User: An arginine on a helix of 4-carboxymuconolactone decarboxylase from Nocardioidaceae faces acidic side chains of this nanobody. How do the proteins meet?

Target: MSVLSDLESSDDPTVRQGLATRRAVLGEAYVRRTLEREAGPGDEQQHLLTGQVWGTLWNREALDRRSRSLVTIALLVAGGHGDELEAHVLGGLRNGLTAEEITEVAIHCGAYCGAPVGLAGMRRVKAALARAATTA

Starting nanobody: EVKLVESGGGLVQPGGSLRLSCAASGSTLIFYEMGWYRQTPGKQRDLVADIAINGFIEYGDSVKGRFTISRDNTKNTVYLQMNSLKPEDTAVYYCYGVLDGIGSYWGQGTQVTVSS

In silico complex, binder last:
Amino acid sequence: MSVLSDLESSDDPTVRQGLATRRAVLGEAYVRRTLEREAGPGDEQQHLLTGQVWGTLWNREALDRRSRSLVTIALLVAGGHGDELEAHVLGGLRNGLTAEEITEVAIHCGAYCGAPVGLAGMRRVKAALARAATTA
Amino acid sequence: EVKLVESGGGLVQPGGSLRLSCAASGSTLIFYEMGWYRQTPGKQRDLVADIAINGFIEYGDSVKGRFTISRDNTKNTVYLQMNSLKPEDTAVYYCYGVLDGIGSYWGQGTQVTVSS
Repeated sequence: MSVLSDLESSDDPTVRQGLATRRAVLGEAYVRRTLEREAGPGDEQQHLLTGQVWGTLWNREALDRRSRSLVTIALLVAGGHGDELEAHVLGGLRNGLTAEEITEVAIHCGAYCGAPVGLAGMRRVKAALARAATTA
Repeated sequence: EVKLVESGGGLVQPGGSLRLSCAASGSTLIFYEMGWYRQTPGKQRDLVADIAINGFIEYGDSVKGRFTISRDNTKNTVYLQMNSLKPEDTAVYYCYGVLDGIGSYWGQGTQVTVSS
């Protein structure tokens, strides 16, 4: 059984809803690439993440989906998580962010987290934006 | 019940064109994402193209510049214009759609065969 199919068939409705939200934010292609793999020990973390982050946090109303993408992109720049950053740059575009807004986040992070952090994040942001532009 | 129905598949010579359509029925909600995957025997489904409700588009690397995806939100319908077809494009093409907060749905597939 794949991790993806286990999430799809979860008895927990918050996990099923979380998977649907994750797909809407990051896209089906990313979700399949990440989760279409053999399930094994430790994949309980994906059930927790899907339920808690995607089924609960991303559905809270105090910040809309585009604002949550801005926050998430900033945290991924600051934390140096380039692969997840690229996924969330594309997800940000899906949630109504502009390329200008996303690059502004990386600039902001450089000022608060240090220039090397911001420059590294900007390289990944630019790579993701270039891929998105070539598919339009 | 929600259903996705593909149409437009068939046999075409290399260099030719086809247009696929996929219409959703059984839902008054607009799909957040609609798109196309394809599968050849013995391989996993590969992304061909997807299009979000706001018009954001992603193409698979092998089809960029040759295929064009579009959607009509008033009809819950997605289209795939396939130009400059190659034998490597031969596959079963599956439509899919995502209803935000509900789930994802797949069509039954339509065969596209590119051969001389």

Advisor: That is target Arg94, which forms salt bridges with binder Glu33 and Asp50, while binder Phe56 lies against it. Elsewhere, binder Asp100 pairs with target Arg65. All structures and outcomes here are computed predictions, unconfirmed by experiment.

User: What do Ile57Ala and Glu58Arg do in the binder's CDR2?

Advisor: Predicted affinity decreases. Both original residues graze target Thr135, and Glu58 also brushes target Ala29 and Arg33. An arginine might repel Arg33, but this candidate has no reliable pose, and neither swap is isolated.

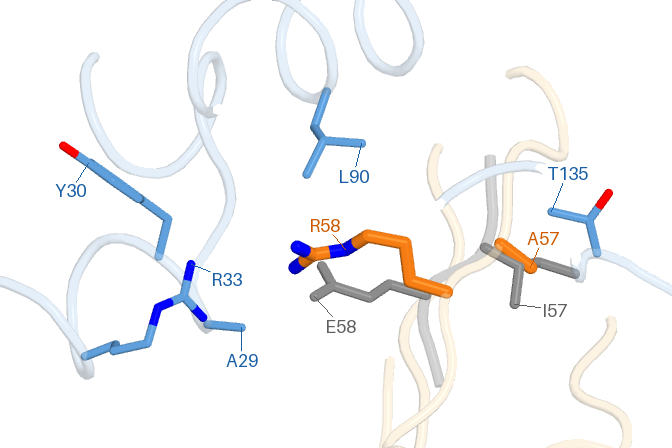
Ile57Ala and Glu58Arg, with old side chains gray, new ones orange, and target residues including Ala29, Arg33 and Thr135 blue. Each close-up shows one of several predicted models, with close polar atoms joined by dashes; the text goes by what most predictions agree on, which may be fewer bonds.

User: What about Glu58Ser, Asp100Glu and Gly101Asn?

Advisor: They are predicted to impair binding severely. Originally, Asp100 touches target Ala24 besides pairing with Arg65, and Gly101 skims target Gln17, Ala20 and Thr21. Larger residues may crowd this part of CDR3, though the new placement is uncertain.

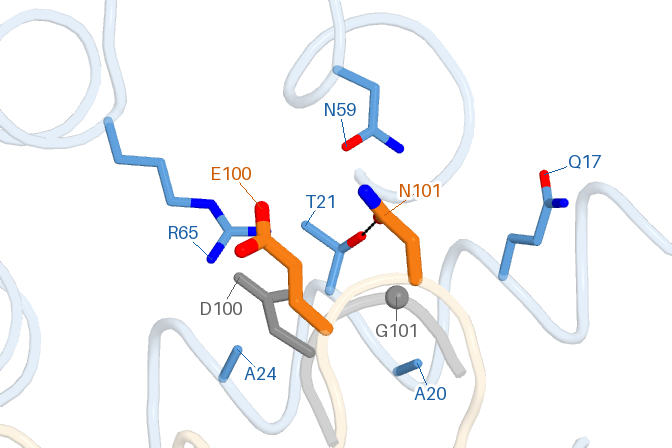
Asp100Glu and Gly101Asn beside target Ala20, Ala24 and Arg65.

User: And Phe56Val with Val98Lys?

Advisor: Predicted affinity falls sharply. Phe56 covers target Leu93, Arg94 and Ala132, while Val98 rests against target Arg23. No dependable pose emerges, but lost hydrophobic coverage or a positive charge beside Arg23 could be responsible.

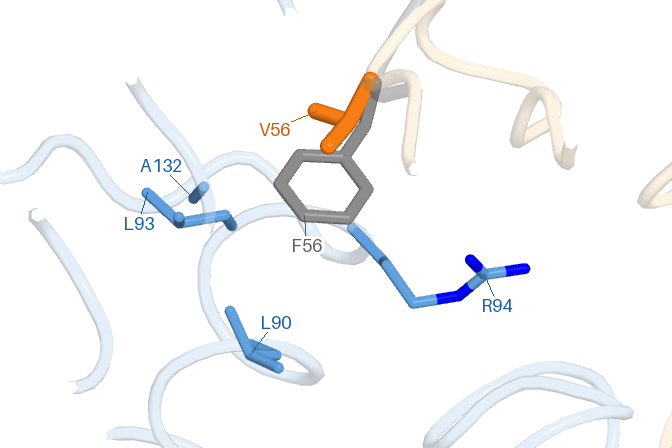
Phe56Val laid onto the earlier pose, with target Leu90, Leu93, Arg94 and Ala132.

User: How do Tyr32Arg and Ala52Tyr fare?

Advisor: This candidate is expected to bind far more weakly. Binder Tyr32 touches target Ala24 and hydrogen-bonds to Asn95, and binder Ala52 just reaches target Arg94. Added charge or bulk near that arginine may interfere, although the new contacts are unresolved.

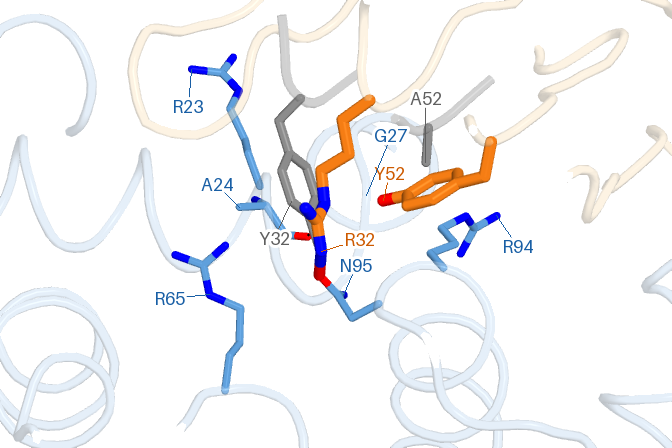
Tyr32Arg and Ala52Tyr near target Ala24, Arg94 and Asn95.

User: What happens with Glu58Leu?

Advisor: Predicted affinity increases, making this the running best. Leucine trades the glutamate's marginal contacts for a light touch on target Arg131. Binder Gly55 and Ile57 gain backbone hydrogen bonds to target Thr135 and Ala133 respectively, while binder Tyr37 loses contact with target Glu28 and Ala29. The benefit may come from CDR2 settling against the target's C-terminal tail.

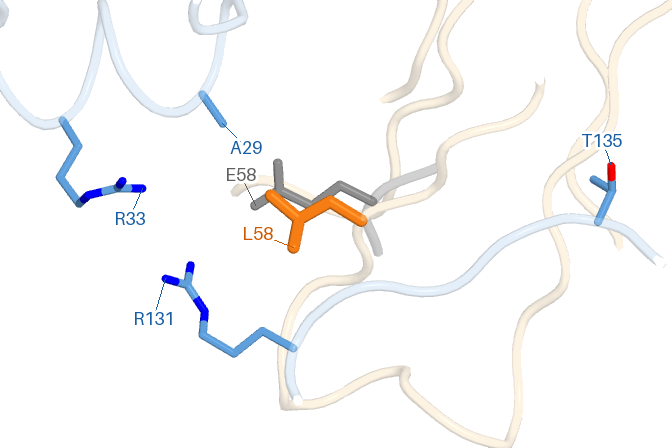
Glu58Leu with target Ala29, Arg33, Arg131 and Thr135.

User: With Leu58 in place, what does Gly55Ile do?

Advisor: It is predicted to impair binding greatly. Glycine's backbone bonds to target Thr135, whereas the isoleucine version cannot be placed reliably. This turn probably needs glycine's small size or backbone freedom.

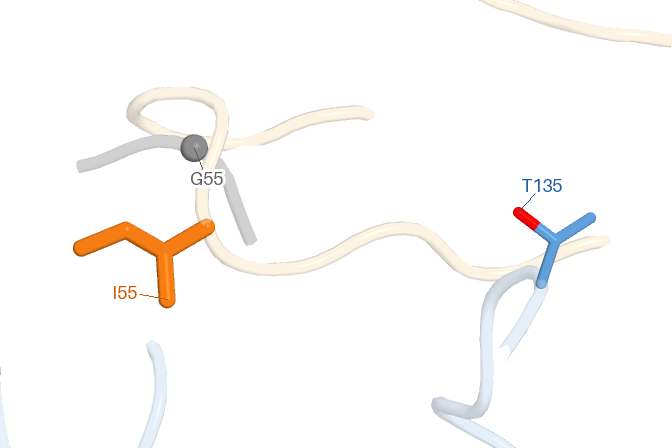
Gly55Ile beside target Thr135.

User: What about Ala52Asp, Leu58Ile and Gly103Asn?

Advisor: A large decrease in predicted affinity follows. The original residues only brush target Arg94, Arg131 and Ala20 respectively. Aspartate might seem a natural partner for Arg94, but there is no trustworthy pose, and the contacts leave the loss unexplained.

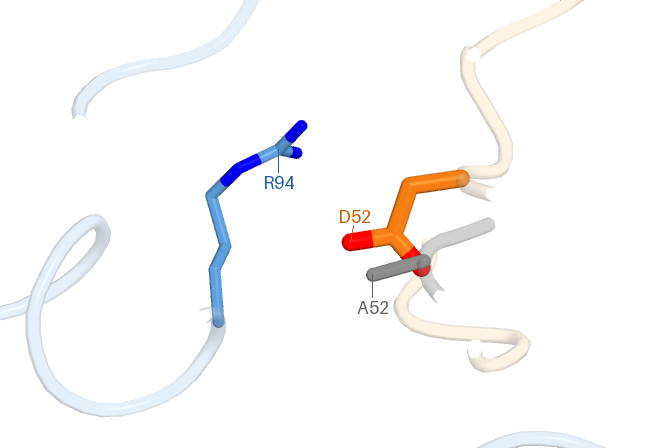
Ala52Asp beside target Arg94.

User: And Ser104His?

Advisor: Predicted affinity decreases. Like serine, histidine touches and hydrogen-bonds to target Arg23, and binder Tyr37 even regains its bond to target Ala29. The contacts show no cause, though the ring may fit less comfortably than a small hydroxyl side chain.

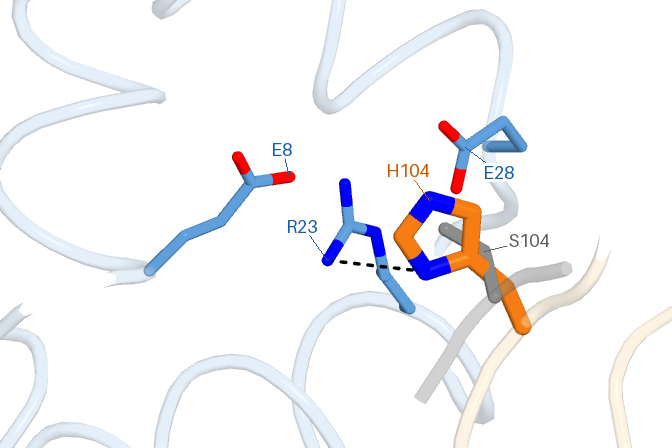
Ser104His with target Glu8, Arg23 and Glu28.

User: What comes of Ile30Pro, Tyr32Gln and Ser104Thr?

Advisor: Together they are predicted to improve binding, and all join the running best. Binder position 30 has no stable target contact before or after. Gln32 stays against target Ala24 but hydrogen-bonds to the target's Arg94 backbone instead of Asn95. Thr104 keeps target Arg23 and adds packing and a hydrogen bond with target Glu28. Its hydroxyl and extra methyl plausibly suit that spot, but no single swap can take the credit.

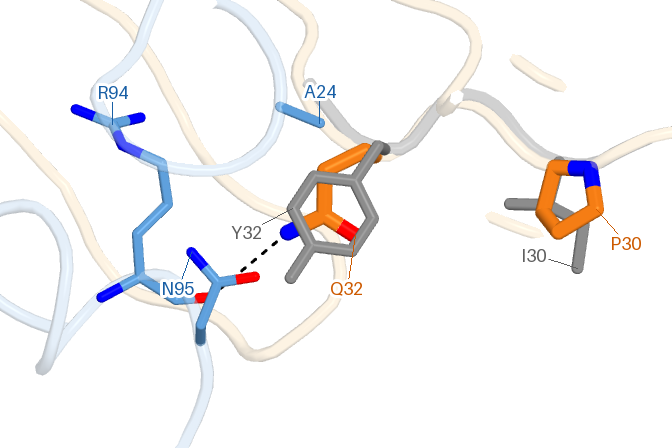
Tyr32Gln and Ile30Pro with target Ala24, Arg94 and Asn95.

User: How about Asn54Thr, Phe56Tyr and Tyr96Gly?

Advisor: Predicted affinity is essentially unchanged, so the running best stays. Thr54 keeps the hydrogen bond to target Leu93's backbone but only packs against Arg94. Tyr56 retains target Leu93 and reaches Thr134, losing Leu90, Arg94 and Ala132. Gly96 gives up target Glu28, which binder Tyr37 now contacts, perhaps compensating.

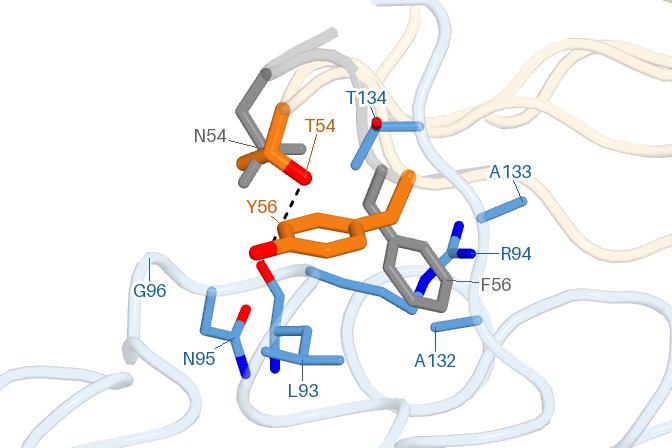
Asn54Thr and Phe56Tyr near target Leu93, Arg94 and Thr134.

User: What do Asp50Tyr and Gly55Asn do?

Advisor: They lower predicted affinity. Tyr50 merely leans on target Arg94 where aspartate forms a salt bridge, and Asn55 loses glycine's backbone bond to target Thr135. Either loss could matter.

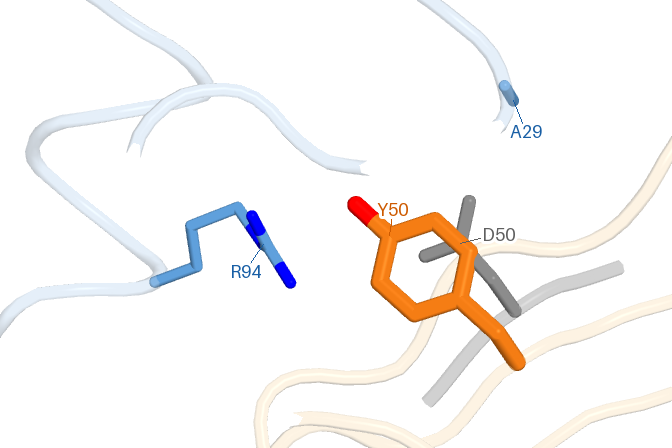
Asp50Tyr with target Ala29 and Arg94.

User: And Gly55Ala, Phe56Trp and Tyr96Phe?

Advisor: Modelled binding weakens greatly. Ala55 loses the backbone bond to target Thr135, and Trp56 keeps target Leu93 and Ala132 but loses Leu90 and Arg94. Phe96 still meets target Glu28, while binder Gln32 lets go of target Ala24 and Arg94. Extra bulk in CDR2 may be shifting the binder.

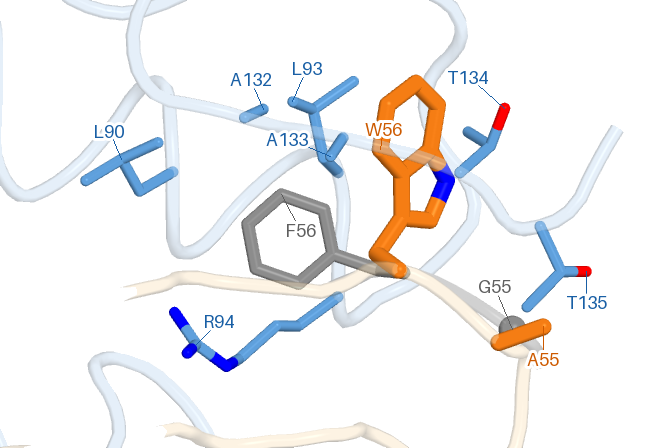
Gly55Ala and Phe56Trp with target Leu90, Leu93, Arg94 and Thr135.

User: What about Tyr59Ile with Asp100Met?

Advisor: Predicted affinity drops steeply. In the running best, Tyr59 rests on target Ala133 and Asp100 pairs with target Arg65. Methionine cannot form that salt bridge, a plausible cause, though the swaps come together and yield no credible pose.

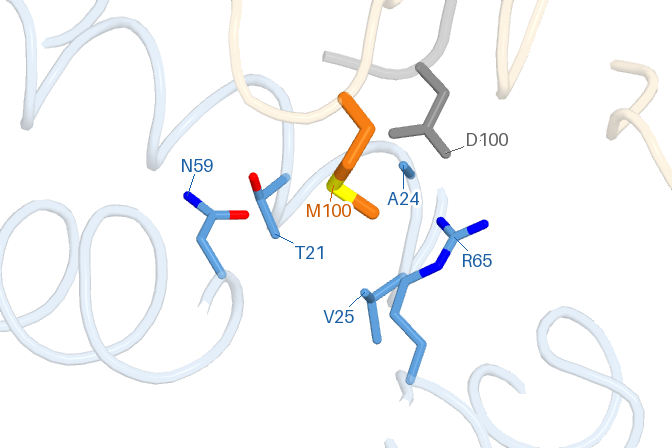
Asp100Met near target Ala24 and Arg65.

User: How do Phe56Ile, Ile57Val and Leu58Met compare?

Advisor: Predicted binding holds about level, and these swaps are not kept. Ile56 retains only target Leu93. Val57 preserves the backbone bond to target Ala133 but loses Thr134 and Thr135. Met58 adds target Ala132 to leucine's contacts with Leu90 and Arg131, possibly offsetting the lost packing.

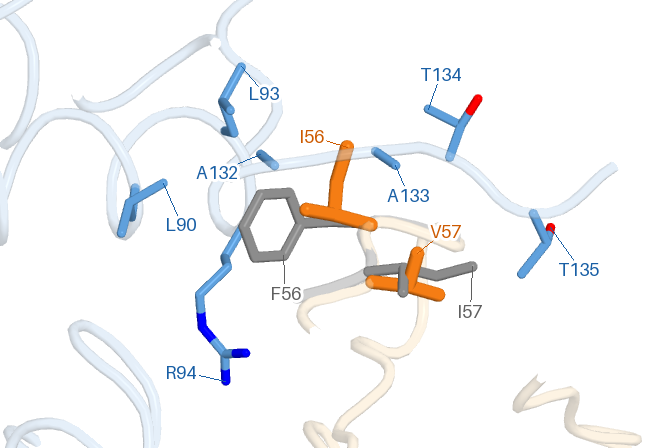
Phe56Ile and Ile57Val with target Leu93, Ala133 and Thr134.

User: And Leu29Arg with Ile102Val?

Advisor: The pair is predicted to improve binding and is carried forward. Neither residue at binder position 29 holds a target contact, and valine grazes target Ala20 as isoleucine does. Binder Tyr37 loses its packing against target Arg32. These contacts do not explain the gain.

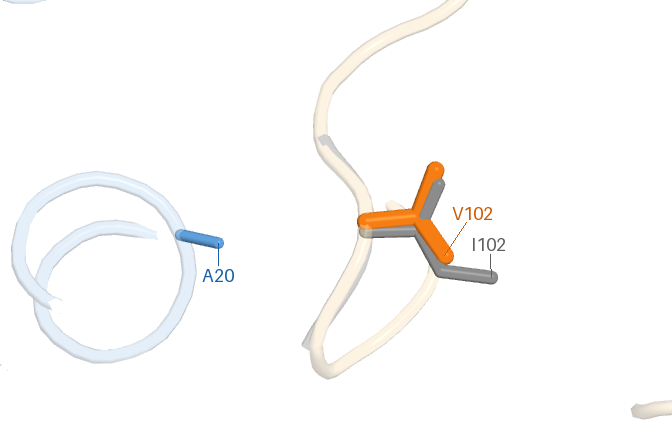
Ile102Val beside target Ala20.

User: Which design is best overall?

Advisor: The one carrying Leu29Arg, Ile30Pro, Tyr32Gln, Glu58Leu, Ile102Val and Ser104Thr, whose predicted affinity is far above the starting nanobody's.

Its sequence: EVKLVESGGGLVQPGGSLRLSCAASGSTRPFQEMGWYRQTPGKQRDLVADIAINGFILYGDSVKGRFTISRDNTKNTVYLQMNSLKPEDTAVYYCYGVLDGVGTYWGQGTQVTVSS

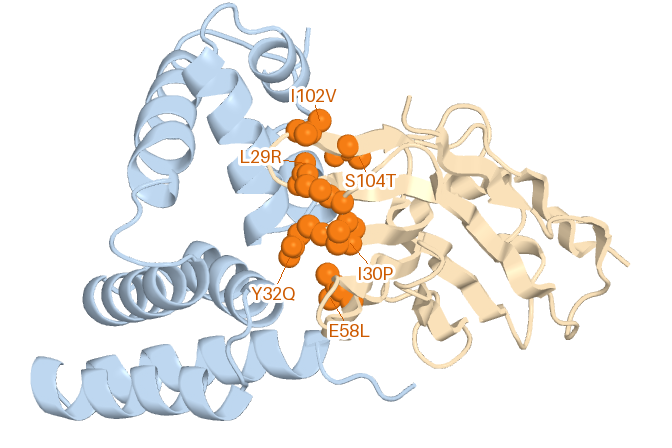
The whole final complex, with the target pale blue, the binder pale orange and side chains that differ from the start as orange spheres.

User: What does this target want from a binder?

Advisor: The predictions favor keeping acidic binder residues opposite the target's arginines: Glu33 and Asp50 at Arg94, and Asp100 at Arg65. In CDR2, they favor Asn54 bonding to the backbone of target Leu93 and Arg94, glycine at 55, and hydrophobic side chains at 56 to 58 against target Leu90, Leu93 and the tail. Leu58 is the only gain traced to a single swap. Binder position 104 appears to suit a small hydroxyl side chain facing target Arg23 and Glu28.

The clearest things to avoid are isoleucine at binder position 55 and histidine at 104. Replacing Asp50 or Asp100, enlarging Ala52, or putting valine or tryptophan at 56 also accompanies weaker predicted binding, though always alongside other swaps.